Editing a minibinder against a Streptomyces DUF4265 protein

The binder covers a broad surface of beta strands and loops, where aromatic and aliphatic side chains lie among charged ones. This surface belongs to the target, a DUF4265 domain-containing protein from an unclassified Streptomyces. Every structure and every effect on binding described here is computed by a model, not measured.

Target sequence: MIRVEPSALQPTIRLLAGKKTSGEPVFEEVPVEELTPPGEYRLLASPGLVLGVACGDVVRVDSTTGEFDVLLRGGNLCIQLYGPPPVGDSVAQAIESLGGWRDGRASKLTVFTLPAVRGFSEVENVLNSVAEENSGVEWFYGNVYEKDGVTPLNWWK

Starting binder: MEGFFLSKELLNKLEDLIPDAAKRIIRRYWAIIEKEEDEEEVLERLKEIASDIFKIFQGEEPFVYERRR

Computed backbone of the complex, before any changes:
Amino acid sequence: MIRVEPSALQPTIRLLAGKKTSGEPVFEEVPVEELTPPGEYRLLASPGLVLGVACGDVVRVDSTTGEFDVLLRGGNLCIQLYGPPPVGDSVAQAIESLGGWRDGRASKLTVFTLPAVRGFSEVENVLNSVAEENSGVEWFYGNVYEKDGVTPLNWWK
Amino acid sequence: MEGFFLSKELLNKLEDLIPDAAKRIIRRYWAIIEKEEDEEEVLERLKEIASDIFKIFQGEEPFVYERRR
């Protein structure tokens, strides 16, 4: 069953993405399914700015600060690809063949979600080949490492 | 680890806005260089990416979610 809803009707939650040099917080409105109890949500898309989560994750959110804790991992990897739109479109086709999908984009960013059960090797082969073949293209996992950027989260058993 | 030689200015700007993203760029750089690729080319790729991240974080390039099917 495929259901497409207008984005204006889709519930979102405001998550803290970071702060500007001025100290001003930056938030991202992320599509969610509201859960019980109040304050808990399931992400319906992997975010473009917010790190440490992906589509399918369940989070508890402090609505005042936008800070959150991950209560349950949904089993998906978030992949952020920086490159021109044609490269993002080409990668999207490869991601779909691996069982993943595109969750969103900006002019030079495309974000994908991919079930982790597929493992890392196949997707890394695709992404690394694309980055090697195209100048100015690079990719990152959004939810594999802790905030230090180096310690694996290890949720993907 | 010898650090952050390249675009110290650019990385500092990125760290001021999105510290976690700056660390991802550094980690990615080291992962690529470990494979003995052209360091100057890798550096140029990552400079462009840091600039793009900066623009997105400032709201100059809106992120739009895909409509589900």
């Amino acid at each position: 069953m495929i259901r497409v809803e207008p984005s204006a009707l889709q519930p979102t939650i405001r998550l803290l993405a970071g702060k500007k040099t001025s100290g001003e917080p930056v938030f991202e409105e992320v599509p969610v399914e509201e859960l019980t109890p109040p304050g808990e949500y399931r992400l319906l898309a992997s975010p473009g700015l917010v790190l440490g989560v992906a589509c399918g994750d369940v989070v508890r959110v402090d609505s005042t600060t936008g800070e959150f804790d991950v209560l349950l991992r949904g089993g998906n990897l978030c992949i952020q690809l920086y490159g021109p739109p044609p490269v993002g479109d080409s990668v999207a086709q490869a991601i779909e063949s691996l069982g993943g999908w595109r969750d969103g984009r900006a002019s030079k960013l495309t974000v994908f979600t991919l079930p982790a059960v597929r493992g890392f090797s196949e997707v890394e082969n695709v992404l690394n080949s694309v980055a090697e073949e195209n100048s100015g293209v690079e990719w990152f996992y959004g939810n594999v490492y802790e905030k230090d950027g180096v310690t694996p989260l290890n949720w993907w058993k | 680890m010898e650090g952050f030689f390249l675009s110290k200015e650019l990385l500092n700007k990125l760290e001021d806005l999105i510290p976690d993203a700056a660390k991802r760029i550094i980690r990615r750089y080291w992962a690529i260089i470990e494979k003995e690729e052209d360091e100057e080319e890798v550096l140029e790729r990552l400079k462009e990416i840091a600039s793009d991240i900066f623009k997105i974080f400032q709201g100059e390039e809106p992120f739009v979610y895909e409509r589900r099917r």

The 69-residue binder lays helix 2 near target Phe140 and Tyr145, helix 3 across Tyr82 and Leu49, and its C-terminal tail along the strand around Arg105. Each mutant is built from and compared with the parent, the best design so far.

1. L17W/K23E/E61Y/R67W vs. the parent: weaker predicted binding. The mutant cannot be placed reliably on the target, so its contacts are unknown. In the parent, Leu17 and Arg67 only graze the target, Lys23 lies against target Asp148, and Glu61 hydrogen-bonds to target Ser107. An acid beside Asp148 may be repelled, but the three new aromatics could also matter.

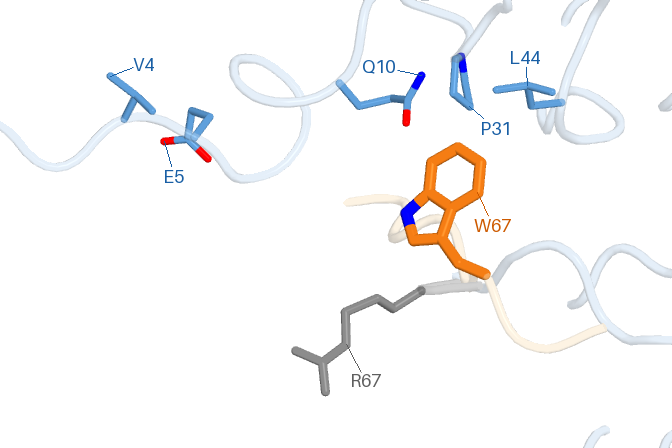
R67W near target Glu5, Gln10 and Pro31, with the old side chain gray, the new one orange and target residues blue. The close-ups each come from a single predicted structure, whose polar contacts are dashed; the text counts only contacts that most of the models share.

2. If you make R24Q/R27K/F57S in this binder, predicted binding stays about where it was. Gln24 keeps target Leu51 and reaches Lys147, but gives up Phe140 and the hydrogen bond to Gln80. Lys27 leaves target Tyr145 for Asp148, and little Ser57 retains only Val26 from a hydrophobic patch. A new hydrogen bond from binder Asp16 to target Thr21 may offset these losses. The parent stays.

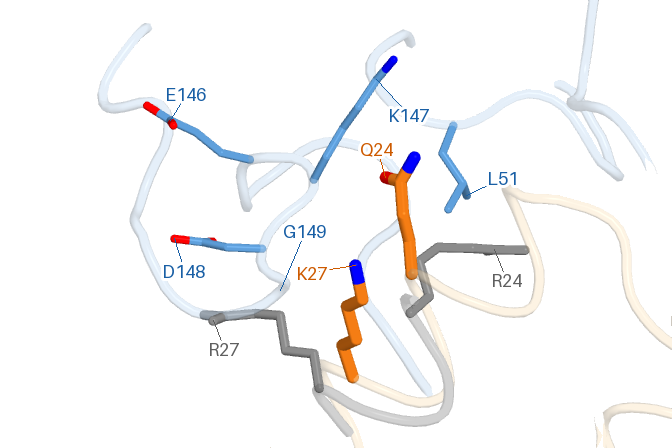
R24Q and R27K with target Leu51, Lys147 and Asp148.

3. Put simply, R24Q/R28K/E61K is predicted to make this binder stick less tightly. No dependable pose emerges. The edits replace the side chains that bond to target Gln80 (Arg24), Asn128 and Glu138 (Arg28), and Ser107 (Glu61). Lys61 also puts a positive charge near target Lys108, a possible cost that is not tested separately.

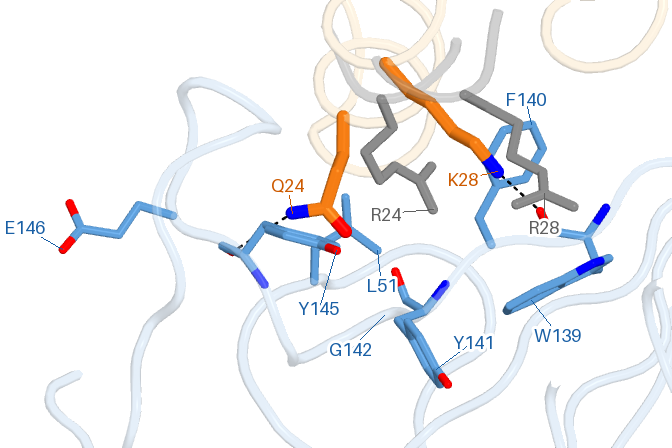
R24Q and R28K with target Leu51, Trp139 and Phe140.

4. For the A21Q/R27H/R28K mutant, predicted affinity improves greatly. Where Ala21 only brushed target Leu51, Gln21 rests against it and hydrogen-bonds to the Leu49 backbone. His27 stays by target Tyr145 and Val150, trading a hydrogen bond to Tyr145 for one to the Gly149 backbone. Lys28 keeps the salt bridge to target Glu138 and bonds to the Trp139 backbone instead of Asn128. Binder Leu17, in helix 1, also forms a backbone bond with target Lys19. These links to the main chain may seat the binder more precisely, though no edit can take sole credit. All three carry forward in the new parent.

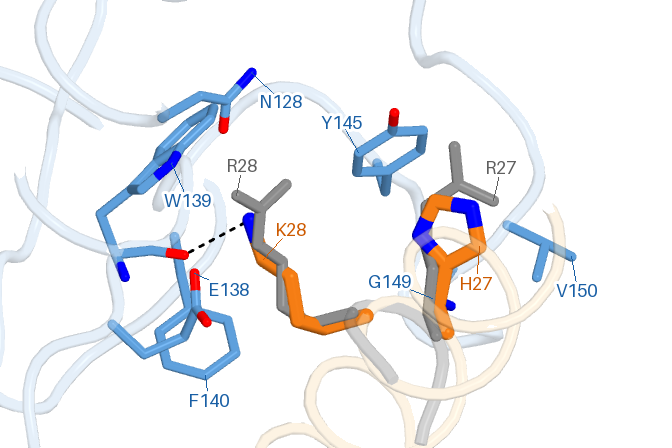
R28K and R27H with target Glu138, Trp139, Tyr145 and Gly149.

5. Note on I49A/Y65Q/R68Y: predicted binding drops sharply. The model finds no trustworthy arrangement for this pair. In the parent, Ile49 sits against target Tyr82 and Phe140, Tyr65 covers target Val30, Pro31 and Pro47 while bonding to Glu28, and Arg68 bonds to target Gln10. Alanine and glutamine offer much less nonpolar surface, plausibly loosening both helix 3 and the tail.

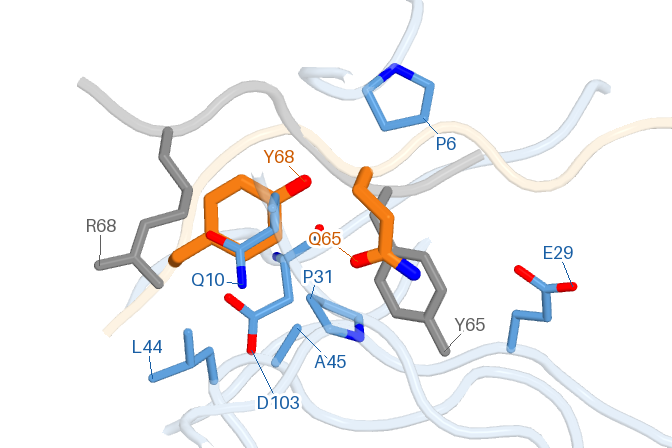
Y65Q and R68Y with target Gln10, Pro31 and Ala45.

6. All told, the L17A/R24Q/E61D/V64L mutant is predicted to bind much more weakly. Ala17 loses the backbone bond to target Lys19, and Gln24 loses the arginine's hydrogen bonds to target Gln80 and Tyr82. Binder Gln58 lets go of target Thr21. Leu64 preserves the backbone pairing with target Arg105, and Asp61 adds a bond to the Ser107 backbone, so the damage probably lies in the helices. R24Q was tolerated in mutant 2, so any cost it has depends on context.

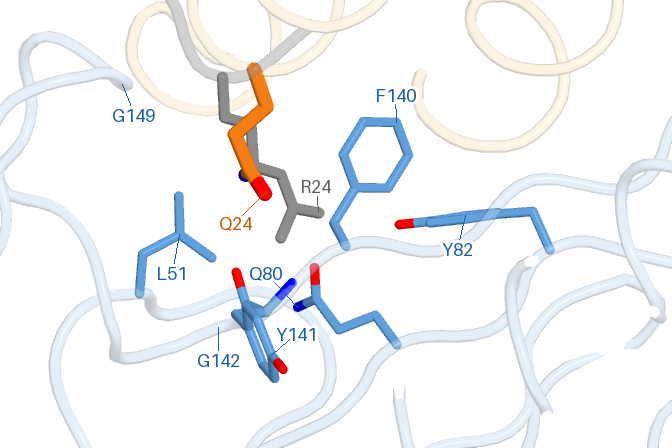
R24Q with target Leu51, Gln80, Tyr82 and Phe140.

7. D16S/K23R/I25T/F57W vs. the parent: far weaker predicted binding. Thr25, smaller and more polar than isoleucine, scarcely reaches target Phe140. Trp57 keeps most of the phenylalanine's partners but loses target Gly18, while binder Leu17 comes away from target Lys19 and Lys20. Ser16 gives up a marginal contact, and Arg23 gains a bond to the target Lys147 backbone. Poorer cover of Phe140 and the release of helix 1 may outweigh that gain.

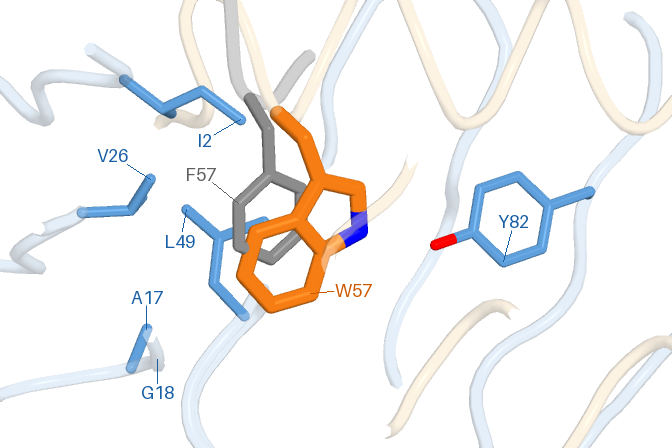
F57W with target Ala17, Gly18, Val26 and Leu49.

8. If you make R45A/Q58N/F63E/R68F in this binder, predicted binding falls steeply. Phe63 had filled a largely nonpolar site formed by target Gly48, Leu49, Leu109, Val111 and their neighbors. Glu63 touches only Ala106, as might be expected of a charge that is costly to bury. Ala45 cannot pair with target Glu138, the shorter Asn58 misses target Thr21, and Phe68 loses target Gln10. The binder shifts, and a new salt bridge from its Asp52 to target Lys108 does not make up the difference.

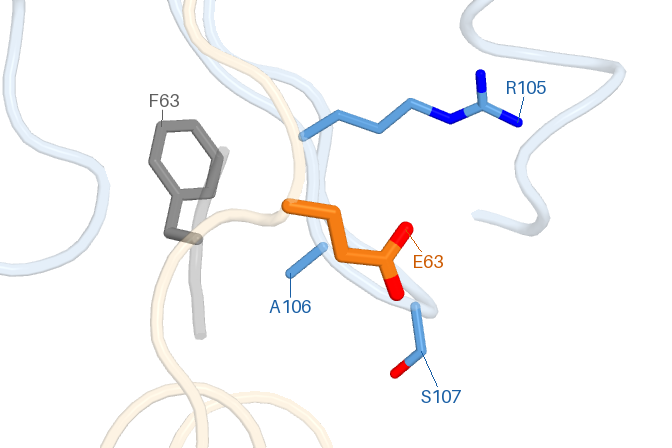
F63E with target Arg105, Ala106 and Ser107.

9. Put simply, H27R/R45A/F57V is expected to make this binder hold the target less tightly. Arg27 keeps only target Val150, without recovering the Tyr145 bond it made in the starting design. Ala45 again gives up the Glu138 salt bridge. Val57 reaches target Val26 and Leu49 but not Ala17 or Gly18. Binder Leu17 detaches as nearby Glu15, Ile18 and Pro19 make new contacts, suggesting that this edge has settled differently.

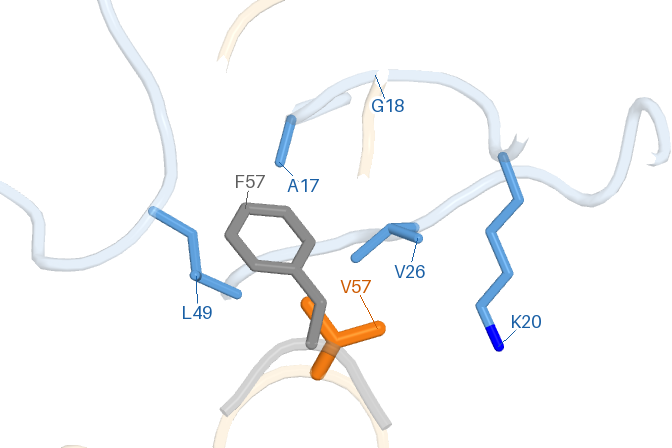
F57V with target Ala17, Gly18, Val26 and Leu49.

10. For the Q58M/P62L/F63L/V64I mutant, predicted affinity declines markedly. Met58 stays against target Lys20 but lacks the amide that bonded to Thr21. Leu63 keeps target Val111, loses Leu49 and Leu109, and joins Leu62 in contacting the target's N-terminus. Ile64 retains the backbone bond to target Arg105. Hydrophobicity alone may be insufficient at position 63, although replacing the rigid Pro62 could also rearrange the tail.

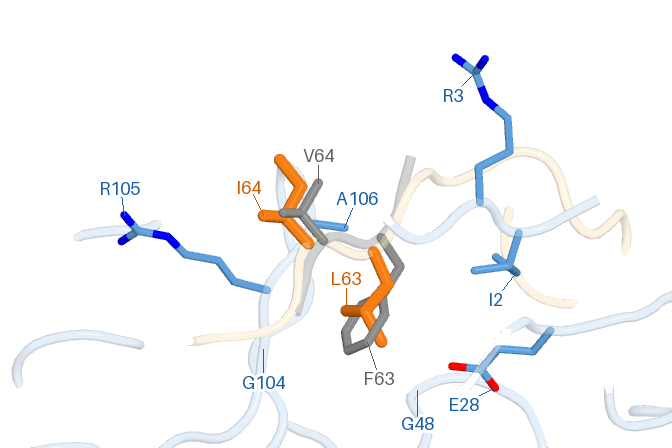
F63L and V64I with target Ile2, Arg3, Gly104 and Arg105.

11. Note on Q21F/H27Q/Y65I/E66D: predicted binding goes down a long way. Phe21 touches target Leu49 and Leu51 but cannot supply the glutamine's hydrogen bond. Gln27 leaves target Tyr145 and Val150, bonding to the Asp148 backbone. Ile65 keeps only target Pro31 and has no hydroxyl for Glu28. Asp66 forms salt bridges with both Arg102 and Arg105 of the target, yet the pose shifts and binder Leu17 detaches. The added charge pairing apparently cannot cover these losses.

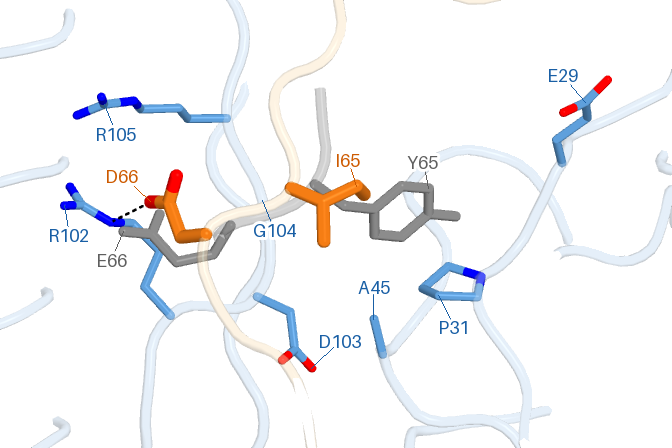
Y65I and E66D with target Pro31, Arg102 and Arg105.

12. All told, the D20E/E41R/E61D/R68H mutant is predicted to bind more strongly. Asp20 lay against target Leu51, whereas Glu20 forms a salt bridge with target Lys147. The shorter Asp61 nestles against target Ala106 and Ser107, bonding to the serine's backbone as well as its side chain. Position 41 remains off the interface, and His68 drops the bond to target Gln10. The two acids are the likeliest contributors, though Asp61 made the same contacts in mutant 6 without rescuing it. All four edits carry forward in the new parent.

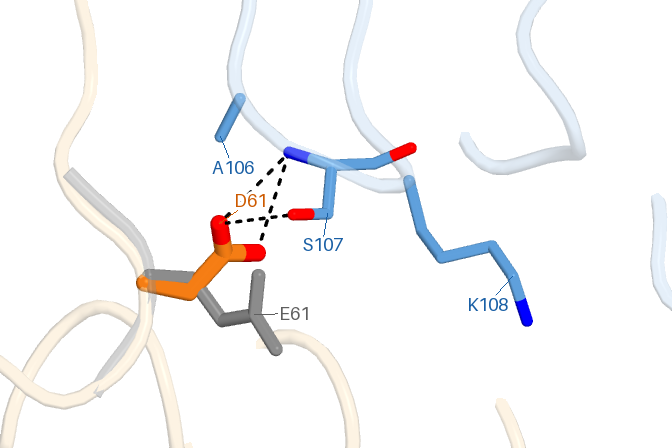
E61D with target Ala106, Ser107 and Lys108.

13. E20M/F54G/D61A/E66K vs. the parent: much weaker predicted binding. Met20 still touches target Lys147 but cannot form a salt bridge, and Ala61 loses the bonds to target Ser107. Lys66 keeps its backbone bond to target Asp103 while placing a like charge against Arg102. Removing these acids plausibly spoils the polar match. Phe54 hardly met the target, but glycine there may destabilize helix 3.

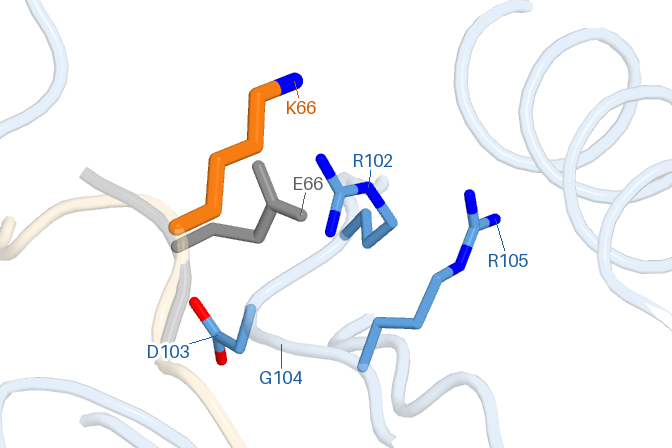
E66K with target Arg102, Asp103 and Arg105.

14. If you make L17A/E36G/H68F in this binder, predicted binding goes down. Ala17 loses target Lys19 and Lys20, and position 36 has no lasting contact before or after. Phe68, unlike the unengaged histidine, lies along target Arg102 to Arg105 and makes a backbone bond with Asp103. Meanwhile binder Lys28 loses its bond to target Trp139, and His27 leaves Gly149. The tail's gain seems not to repay the losses along the helices.

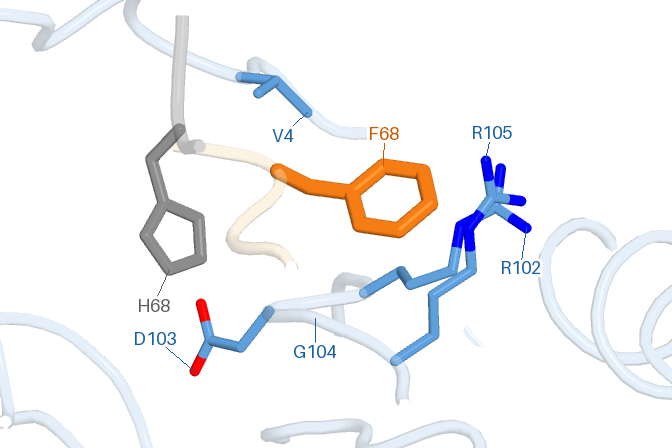
H68F with target Arg102, Asp103, Gly104 and Arg105.

15. Put simply, H27L/F63E/V64Y/H68M is predicted to make this binder stick far less tightly. Its position on the target is too uncertain to read contacts from. In the parent, His27 touches target Gly149 and Val150, Val64 pairs through its backbone with target Arg105, and His68 is free. Replacing Phe63 with a charge is the leading suspect, as in mutant 8, though neither mutant isolates it.

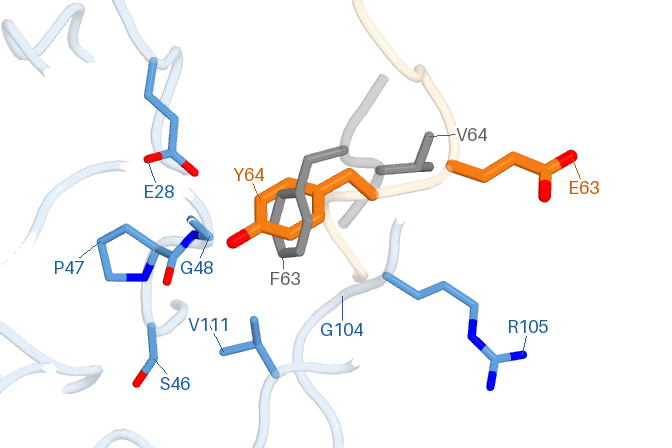
F63E and V64Y with target Pro47, Gly48, Arg105 and Val111.

16. For the H27S/K28H/R45W/I56Y mutant, predicted affinity falls heavily. Again no credible pose appears. The edits remove Lys28 and Arg45, the binder's salt-bridge partners for target Glu138, and shrink the side chain facing target Val150. Tyrosine may also be too bulky for the space Ile56 fills among target Leu49, Ala106 and Leu109.

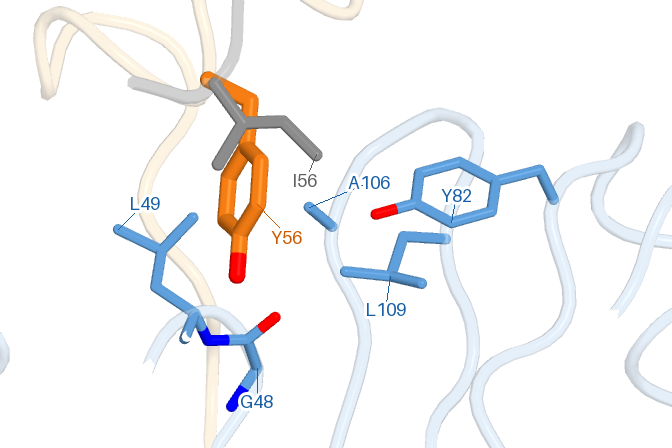
I56Y with target Leu49, Tyr82, Ala106 and Leu109.

17. Note on L14I/P19R/H68F: predicted binding is much reduced. Neither position 14 nor 19 holds a contact before or after. Phe68 now settles on target Gln10, Pro31 and Leu44, a different site from that in mutant 14. Binder Gln21 and Arg24 lose their bonds to target Leu49 and Gln80, while binder Tyr29 gains one to Glu138. The edited residues' contacts do not explain the drop, which may reflect a change in how helices 1 and 2 sit.

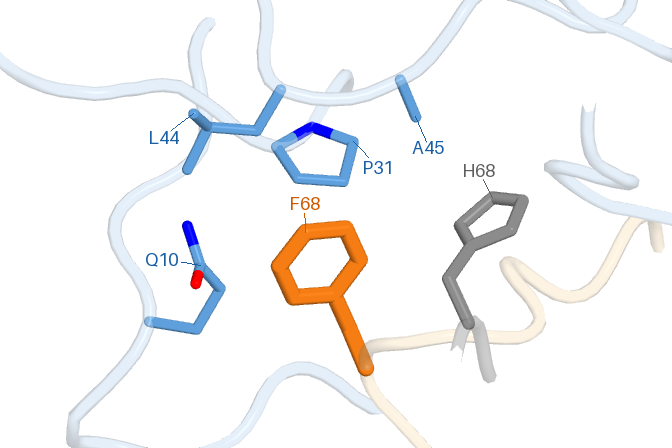
H68F with target Gln10, Pro31 and Leu44.

18. All told, the L17A/E20D/H27R/F57V mutant is expected to bind far more weakly. Ala17 loses the backbone bond to target Lys19, Arg27 keeps only target Val150, and Val57 only target Val26. Asp20 still forms the Lys147 salt bridge, so that pairing does not require glutamate's length. Shrinking positions 17 and 57 together probably loosens the hold on the same edge of the target.

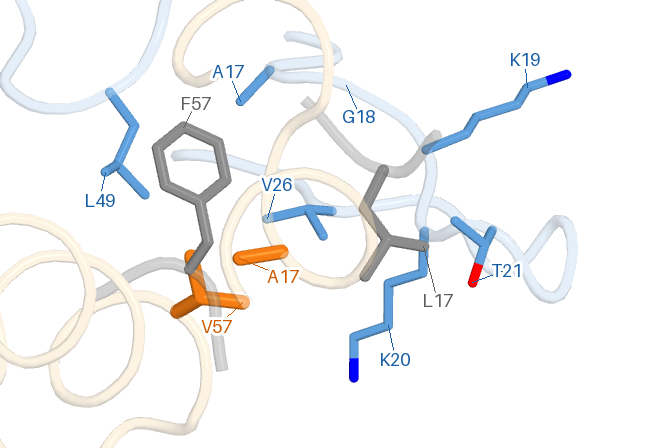
F57V and L17A with target Ala17, Lys19, Lys20 and Val26.

The best design overall is mutant 12, which carries D20E/A21Q/R27H/R28K/E41R/E61D/R68H. It has a confidently modelled interface and is predicted to bind far more strongly than the start.

Final binder: MEGFFLSKELLNKLEDLIPEQAKRIIHKYWAIIEKEEDEERVLERLKEIASDIFKIFQGEDPFVYERHR

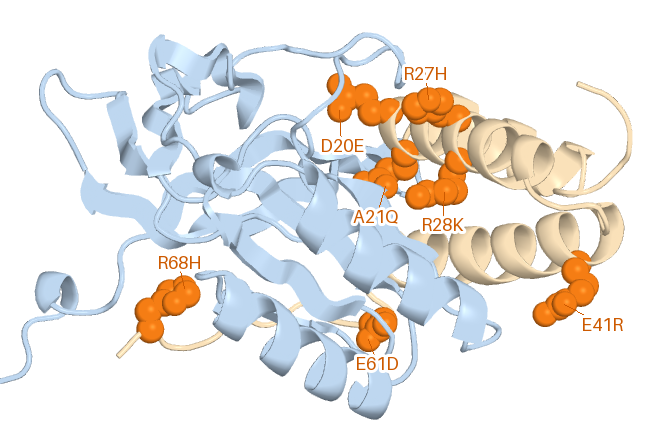
The whole final complex, with the target pale blue, the binder pale orange and side chains that differ from the start as orange spheres.

Because every mutant combines edits, the preferences at single positions are inferences. The predictions favor a nonpolar center, with binder Ile25, Ile49 and Ile53 covering target Phe140 and Tyr82, and Ile56 against target Leu49 and Leu109. In the tail they favor aromatics, with Phe63 by target Leu49 and Val111, and Tyr65 over target Pro31 and bonded to Glu28. Binder positions 64 and 66 pair with the target strand through their backbones. Leu17 and Phe57 hold the edge around target Ala17 to Lys20, although serine at 57 was tolerated in one combination.

Around this center, the predictions favor matched polar groups. These are positive charges at binder 28 and 45 for target Glu138, acids at 20 and 66 for target Lys147 and Arg102, and aspartate at 61 for target Ser107. They also favor Gln21 and Gln58 for hydrogen bonds to target Leu49 and Thr21, Arg24 for target Gln80 and Tyr82, and His27 beside target Gly149 and Val150.

The predictions argue against a charge at binder 63, smaller side chains at the main nonpolar contacts, and like charges facing each other. They give no support to adding an aromatic at 68, where new contacts came with losses elsewhere on the interface.